# Fitting a minibinder to a Thermus acetyltransferase

This site asks a binder to cover greasy side chains and exposed backbone while accommodating the charges beside them. A loop rich in leucine and proline lies among arginines and glutamates, and burying any of those charges without a partner is costly.

The target is a GNAT family acetyltransferase from Thermus: MIRPLLPGGWETARALLQEANLPLEGLEAARLFLLEEEGHPLGLVGYEGYPPFALLRSLVVAKEFRGRGLGLRLLRFAINEVKSRGFKEAYALSQTISELLVREGFAEVPRQMAPPPLLASQEFQGACPASARLFRMVFEDET

The starting design is an 80-residue helical minibinder: MSMDEKLKKLYDKLSRHADANMEKKLEAIIEKYRKNPDKISHEEFKQMILEAFKEEYGLTEKEQKDAMKFLNEEFDKIFN

Predicted starting complex, target first:
């Protein structure tokens, strides 16, 4: 089950991110969601809101559970969540999940095309490598 | 800080842990406190928030303890 990280659940999120050597900087700006089964944390995903833009971050699957499609479940959850919140575009900085992002509807864009509000994020300020590629998904109304 | 500013700061901290249904519950609880601050203690206010999270997500005993610790810390920061 994927649900919001509960109040006081920060240590669980921190442990997952540290195991994967993912940045902790700026997590206080993010809404985080935990994938959990029978009390076991299996993965995490989050986003930062910069209306009308969302920046996806912190997609991680616990090392023991990788290769089972859980990353795809978390990514799809995050996309649906930001769409349901009324964001018009989602962005992600990535080196390692680029093909997953493209498969799910993101397109690579030049890093210089990042909307200015995203530049204030810790991900852009240095938490992610400068070589990380930028991906964008534009949401459209259903007909 | 004014009371409205304090309550907005509290809402911003809590809403990061909430889906749309929980946000509606939180807004209602905060508005009830705002209108009756003399009749609702901080402890009662925190308990109302905790009960809403329990109803929405079904918290274990440990999760309830961790959530109340979080609430105590945020209340101290915001109201002191």
């Amino acid at each position: 089950m994927i649900r919001p990280l509960l109040p006081g659940g920060w240590e669980t999120a921190r442990a997952l991110l540290q195991e994967a050597n993912l940045p902790l900087e700026g997590l206080e700006a993010a809404r985080l969601f935990l994938l959990e089964e029978e009390g076991h944390p299996l993965g995490l995903v989050g986003y930062e809101g910069y209306p009308p833009f969302a920046l996806l971050r912190s997609l991680v699957v616990a090392k023991e559970f990788r290769g089972r499609g859980l990353g795809l479940r978390l990514l799809r959850f995050a996309i649906n969540e930001v769409k349901s919140r009324g964001f018009k575009e989602a962005y992600a900085l990535s080196q390692t999940i680029s093909e997953l992002l493209v498969r799910e509807g993101f397109a690579e864009v030049p890093r210089q095309m990042a909307p200015p509000p995203l530049l204030a994020s810790q991900e852009f300020q240095g938490a992610c490598p400068a070589s990380a590629r930028l991906f964008r998904m534009v949401f459209e109304d259903e007909t | 800080m004014s009371m409205d500013e304090k309550l907005k700061k509290l809402y911003d901290k809590l809403s990061r842990h909430a889906d749309a249904n929980m946000e509606k519950k939180l807004e209602a609880i905060i508005e009830k406190y705002r209108k009756n601050p003399d009749k609702i203690s901080h402890e009662e206010f925190k308990q109302m928030i905790l009960e809403a999270f329990k109803e929405e997500y079904g918290l274990t005993e440990k999760e309830q303890k961790d959530a109340m610790k979080f609430l105590n810390e945020e209340f101290d920061k915001i109201f002191n």

Every structure and every effect on binding described here comes from computation, not experiment.

At the start, the binder's His17, Phe53, Tyr57, Leu59, Asp66 and Phe70 surround the target's Pro4 to Gly8 stretch. Binder Glu23 pairs with target Arg31 and Arg85, and binder Glu63 with target Arg3. Each mutant is compared with the parent sequence, meaning the best design up to that point.

## 1. E63F

Following E63F, the binder is predicted to hold the target far less tightly. In the parent sequence, Glu63 on helix 4 forms a salt bridge with target Arg3 and rests against Leu6, though it also lies near the like-charged Glu36. The mutant cannot be placed reliably on the target. A bulky, uncharged ring probably suits this partly charged spot poorly.

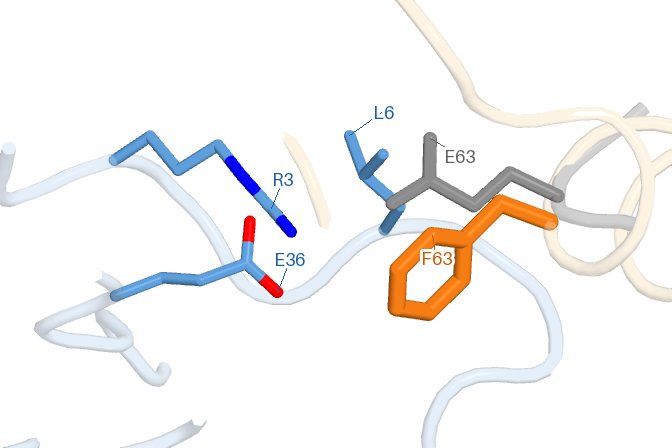
E63F beside target Arg3, Leu6 and Glu36, with the old side chain gray, the new one orange and target residues blue. Each close-up shows one of several predicted models, with close polar atoms joined by dashes; the text counts only contacts that most of the models share.

## 2. H17F/E23Q/L59F

The H17F/E23Q/L59F swaps severely compromise predicted affinity, and no dependable complex emerges. His17 had hydrogen-bonded to the backbone of target Leu5, which phenylalanine's ring cannot do. Gln23 lacks the charge that paired with the target's arginines, and Phe59 adds bulk where leucine touched target Leu6. Any of these could be responsible. The parent sequence stays.

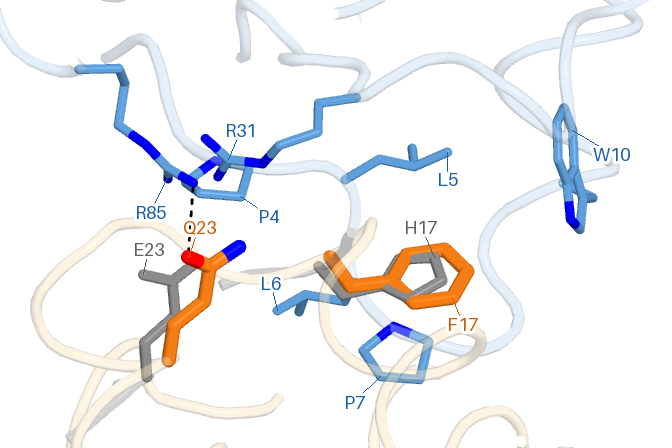
H17F and E23Q, with target residues including Leu5, Leu6, Pro7, Arg31 and Arg85.

## 3. R16M

With R16M in place, modelled binding falls. Arg16 on helix 1 donates a hydrogen bond to the backbone of target Glu28 and touches Ala29. Methionine gives up that bond and lies along Ala29, Ala30 and Arg31. Elsewhere, binder Ser15 loses its backbone bond to target Arg31, while binder His17 and Phe53 leave target Leu6 and Pro7, respectively. These losses seem to outweigh the added nonpolar contact, and the swap is set aside.

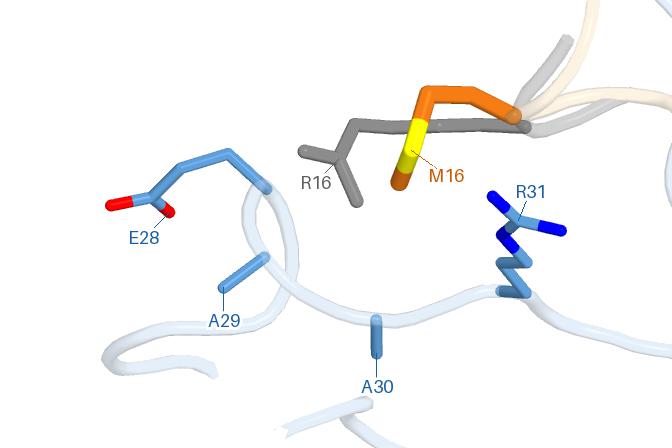
R16M near target Glu28, Ala29, Ala30 and Arg31.

## 4. R16E/E63Q

After R16E/E63Q, the binder is expected to bind about as tightly as the parent sequence. Glu16 only grazes target Arg31. Gln63 stays against target Leu6 and exchanges the Arg3 salt bridge for a hydrogen bond to Glu36, removing a like-charge pairing. Meanwhile, binder Ala18 loses its backbone bond to target Arg85, and binder Glu23 its bridge to Arg31. Gains and losses may cancel, and neither swap is kept.

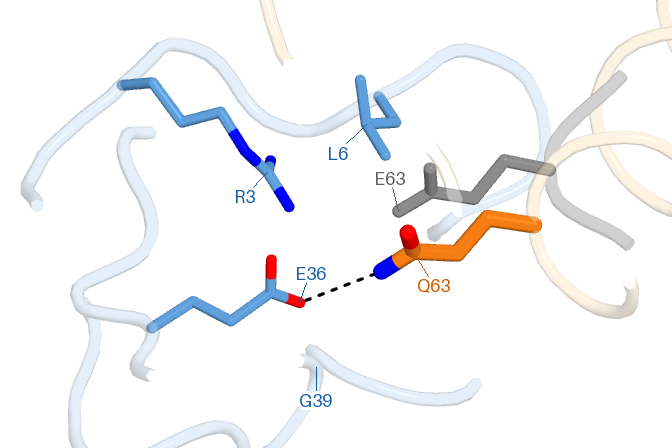
E63Q with target Arg3, Leu6, Glu36 and Gly39.

## 5. E63M/F70Y

The E63M/F70Y pair reduces computed affinity. Met63 merely brushes target Arg3 and Leu6, with no salt bridge, while Tyr70 meets target Pro7 as phenylalanine did. Position 63 is the likelier cause, since methionine cannot supply the polar bonds that glutamate and glutamine make there, but the swaps are not separated. The parent sequence stands.

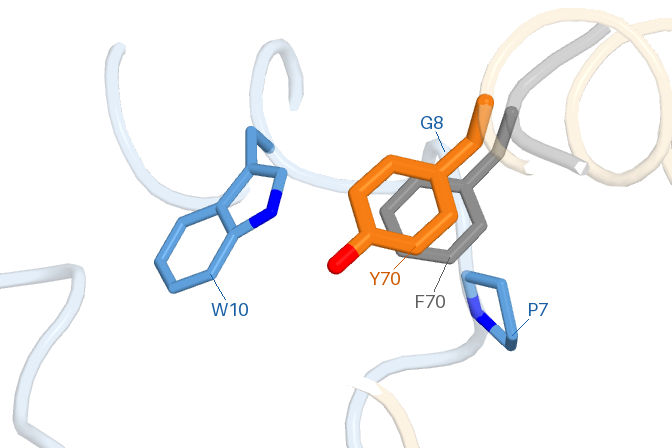
F70Y beside target Pro7, Gly8 and Trp10.

## 6. F53Y/F70E

With F53Y/F70E, predicted binding stays about level. Tyr53 on helix 3 reaches target Leu6 as well as Pro7. Glu70 retains contact with Pro7 and adds Gly8, hydrogen-bonding to its backbone, so a ring is apparently not essential here. Binder Asp19 picks up target Pro4, but binder Tyr57 and Asp66 lose target Leu6 and Gly8, respectively. This looks like an even trade, and the mutant is not adopted.

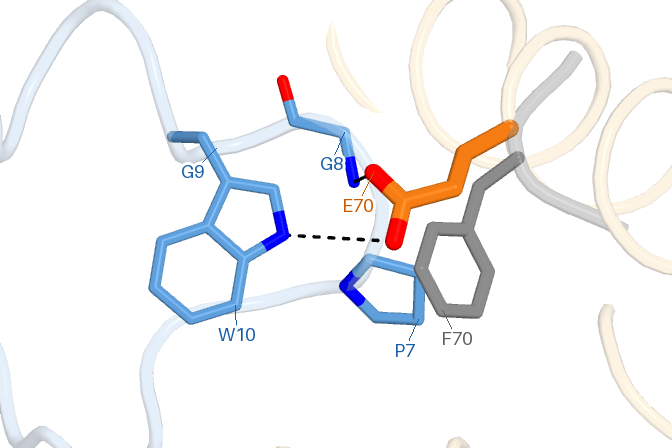
F70E with target Pro7, Gly8, Gly9 and Trp10.

## 7. F53Y/D66Y

Following F53Y/D66Y, the binder is predicted to grip the target more tightly. Asp66 on helix 4 touched only target Gly8, whereas tyrosine spans Leu6 through Gly9. A flat ring plausibly suits a proline and glycine surface, where little projects to obstruct it. The changes involving binder Tyr53, Asp19 and Tyr57 repeat those of the previous mutant. That points toward Tyr66 as the useful swap, although position 70 also differs between the two. Both tyrosines enter the parent sequence.

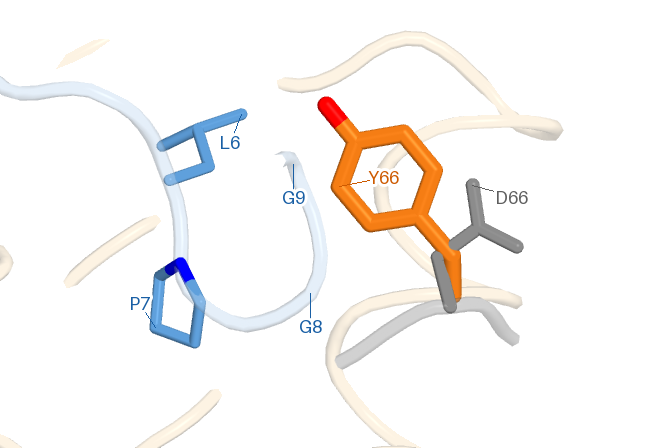
D66Y alongside target Leu6, Pro7, Gly8 and Gly9.

## 8. R16M/L59M/E74N

The R16M/L59M/E74N combination boosts predicted affinity. Met16 again trades the bond to target Glu28 for contact with Ala29, Ala30 and Arg31. Met59, in a loop, touches target Leu6 as leucine did, and position 74 has no persistent target contact either way. Binder Tyr57 regains target Leu6 and binder Ala67 meets Pro7. However, binder Tyr66 withdraws from target Pro7 and Gly9, and binder His17 loses a bond to the Leu6 backbone.

R16M alone was unfavorable earlier, so either its companions supply the gain or its effect depends on context. All three swaps carry forward.

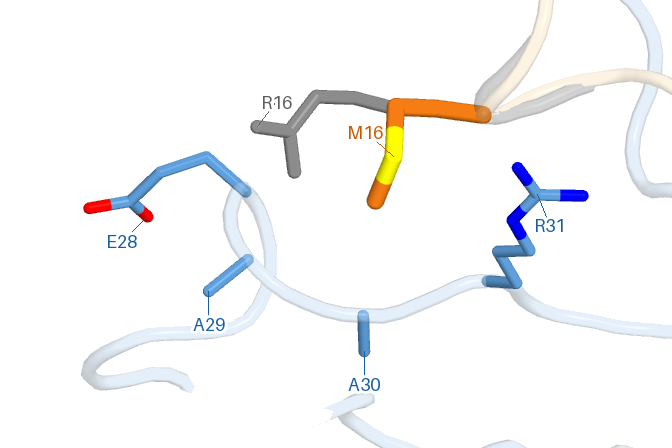
R16M with target Glu28, Ala29, Ala30 and Arg31.

## 9. D19M

With D19M in place, computed binding rises. Asp19, in the loop after helix 1, touched only target Pro4. Methionine keeps that contact and extends to Phe33 and Phe77, and the backbone of binder Gly58 gains a hydrogen bond to target Arg3. A long, flexible, nonpolar side chain probably covers this aromatic patch better than a short carboxylate that prefers water. This single swap joins the parent sequence.

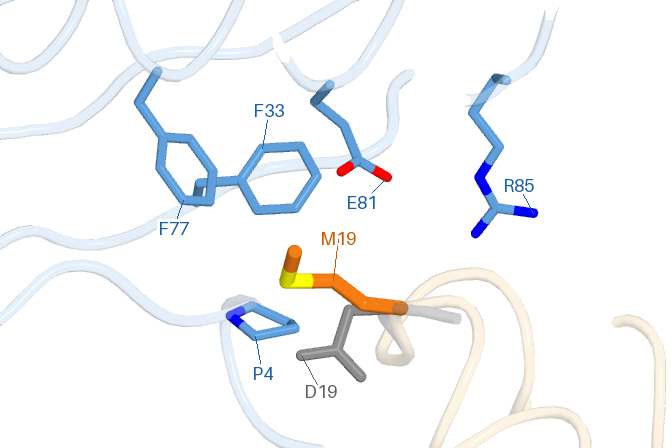
D19M among target Pro4, Phe33, Phe77, Glu81 and Arg85.

## 10. E23T/A67L

After E23T/A67L, the binder is expected to bind much more weakly, and its position on the target becomes uncertain. Threonine is short and neutral, so it cannot reproduce the salt bridges from Glu23 to target Arg31 and Arg85. Leucine adds bulk where Ala67 sat against target Pro7. Either could do the damage, and neither is kept.

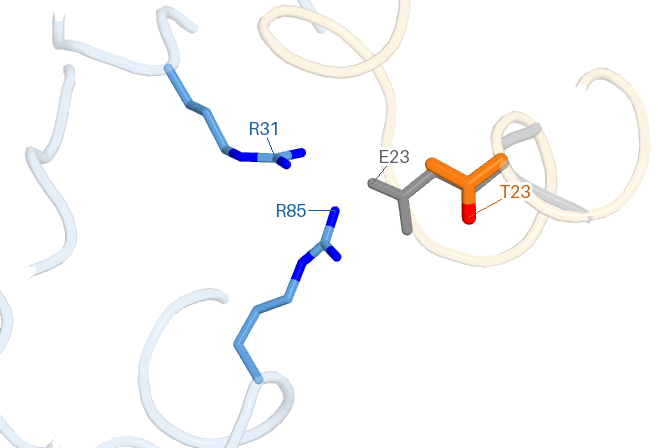
E23T near target Arg31 and Arg85, with the mutant laid onto the earlier design's pose.

## 11. L14H/S15N

The L14H/S15N swaps sharply cut predicted affinity, leaving no trustworthy binding arrangement. Leu14 had only a glancing contact with target Pro7, and Ser15 made a backbone hydrogen bond to target Arg31. Those contacts do not readily explain the result, though the swaps might disturb how helix 1 sits. The parent sequence is retained.

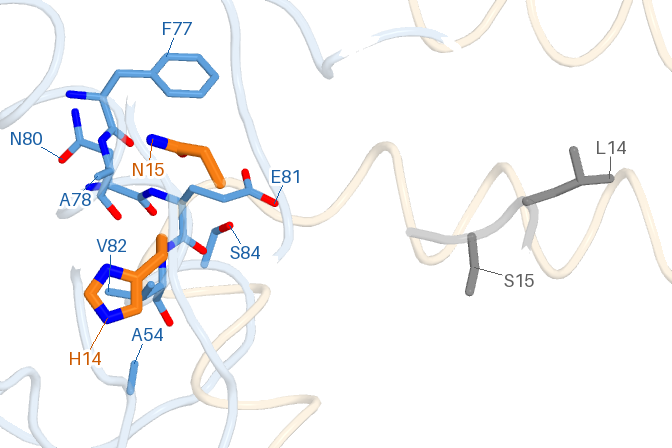
L14H/S15N laid onto the earlier design's pose, with target residues including Phe77, Asn80, Glu81 and Ser84.

## 12. A18L/E23N/E63A

With A18L/E23N/E63A, modelled binding drops steeply, and the complex is no longer well defined. The mutant removes the carboxylates facing target Arg3, Arg31 and Arg85. It also enlarges Ala18, whose backbone bonds to the latter two arginines. Lost charge pairing is a plausible cause, but crowding may contribute. The swaps are discarded.

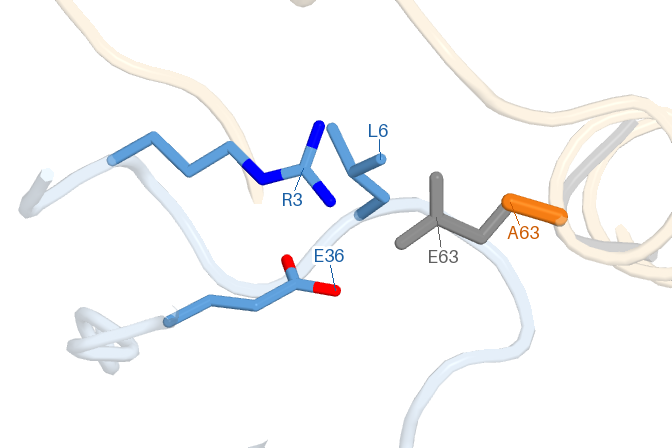
E63A near target Arg3, Leu6 and Glu36, with the mutant laid onto the earlier design's pose.

## 13. L14I

Following L14I, the binder is predicted to bind far less tightly. Leucine's faint contact with target Pro7 disappears, which hardly accounts for so large an effect. Together with L14H/S15N, this suggests that leucine's shape matters within the binder, perhaps by positioning helix 1. Leu14 stays.

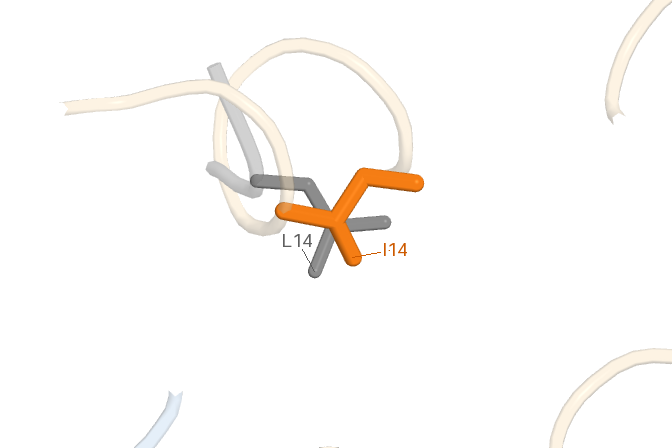
L14I with the old binder laid onto the new pose, where no target residue is close enough to be drawn.

## 14. F70A

The F70A swap greatly weakens computed affinity, and the mutant finds no convincing seat on the target. Phe70 covers target Pro7 and Gly8, which a methyl group is probably too short to do. Glutamate was tolerated here alongside F53Y in an earlier background, so reach may matter more than aromaticity. Phe70 is kept.

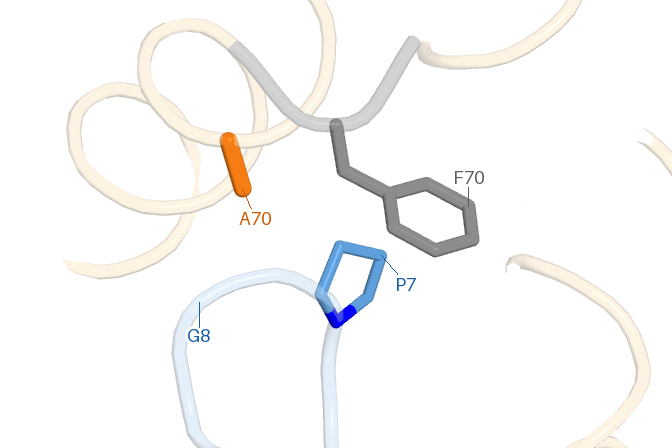
F70A opposite target Pro7 and Gly8.

## 15. A67L

With A67L in place, predicted binding falls a long way. Leucine still touches target Pro7, but its neighbors rearrange. Binder Tyr53 moves from Pro7 to Leu6, binder His17 loses Leu6, and binder Gly58 loses its bond to target Arg3. The larger side chain seems to wedge apart a close fit, and it could alone account for the E23T/A67L result. Ala67 remains.

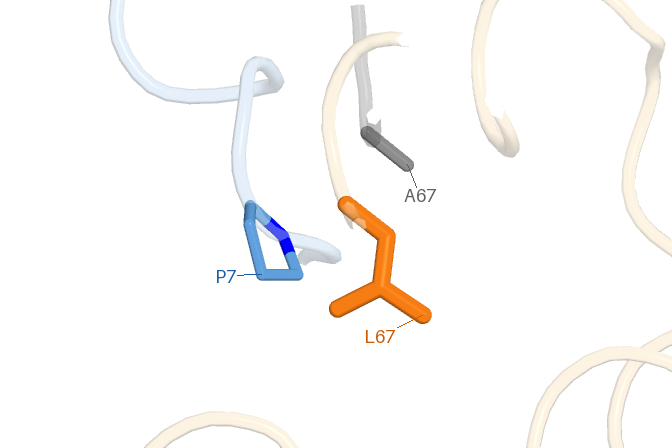
A67L next to target Pro7.

## 16. E23L

After E23L, the binder is expected to hold the target much less tightly, with no reliable placement. Leucine offers no charge to target Arg31 and Arg85, both of which pair with Glu23 on helix 2. This isolated swap supports the inference that the carboxylate matters, consistent with the mutants carrying glutamine, threonine or asparagine here. The parent sequence is unchanged.

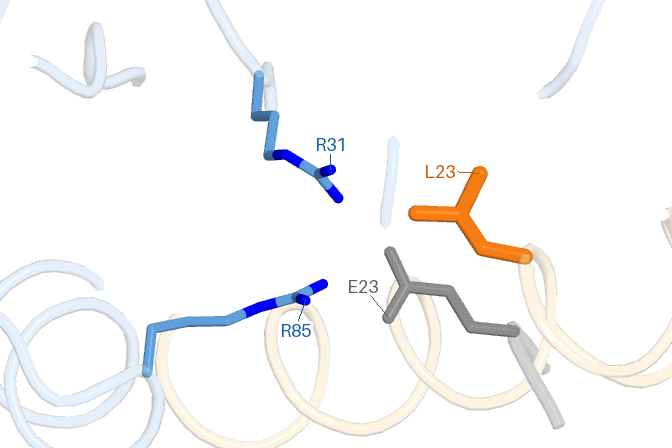
E23L near target Arg31 and Arg85, with the mutant laid onto the earlier design's pose.

## The resulting design

The best design overall is mutant 9, carrying R16M/D19M/F53Y/L59M/D66Y/E74N. It is predicted to bind far better than the starting design, through a confidently modelled interface.

Its sequence is: MSMDEKLKKLYDKLSMHAMANMEKKLEAIIEKYRKNPDKISHEEFKQMILEAYKEEYGMTEKEQKYAMKFLNENFDKIFN

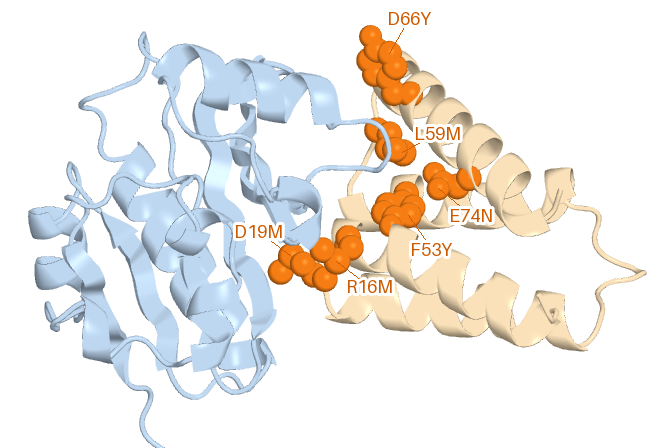
The whole final complex, with the target pale blue, the binder pale orange and side chains that differ from the start as orange spheres.

## What the predictions favor

The predictions favor close, uncrowded coverage of the target's Leu6, Pro7 and Gly8. The binder supplies this with His17, which also bonds to the target's Leu5 backbone, and with Tyr53, Tyr57, Met59 and Tyr66. Position 70 needs enough reach to cover the loop, while position 67 is best left as alanine.

The target's Pro4, Phe33 and Phe77 patch favors a long nonpolar side chain at binder position 19, the clearest single gain. Binder Met16 lies along target Ala29 to Arg31, but appears in an improved design only in combination.

The target's arginines call for polar partners. Arg31 and Arg85 favor binder Glu23, supported by backbone bonds from Ser15 and Ala18. Arg3 pairs with binder Glu63 and the Gly58 backbone, although glutamine at 63 appears tolerable alongside R16E.

The changes to avoid are removing the charge at binder position 23, making 63 nonpolar, enlarging 67, truncating 70 and replacing Leu14, however little it touches the target.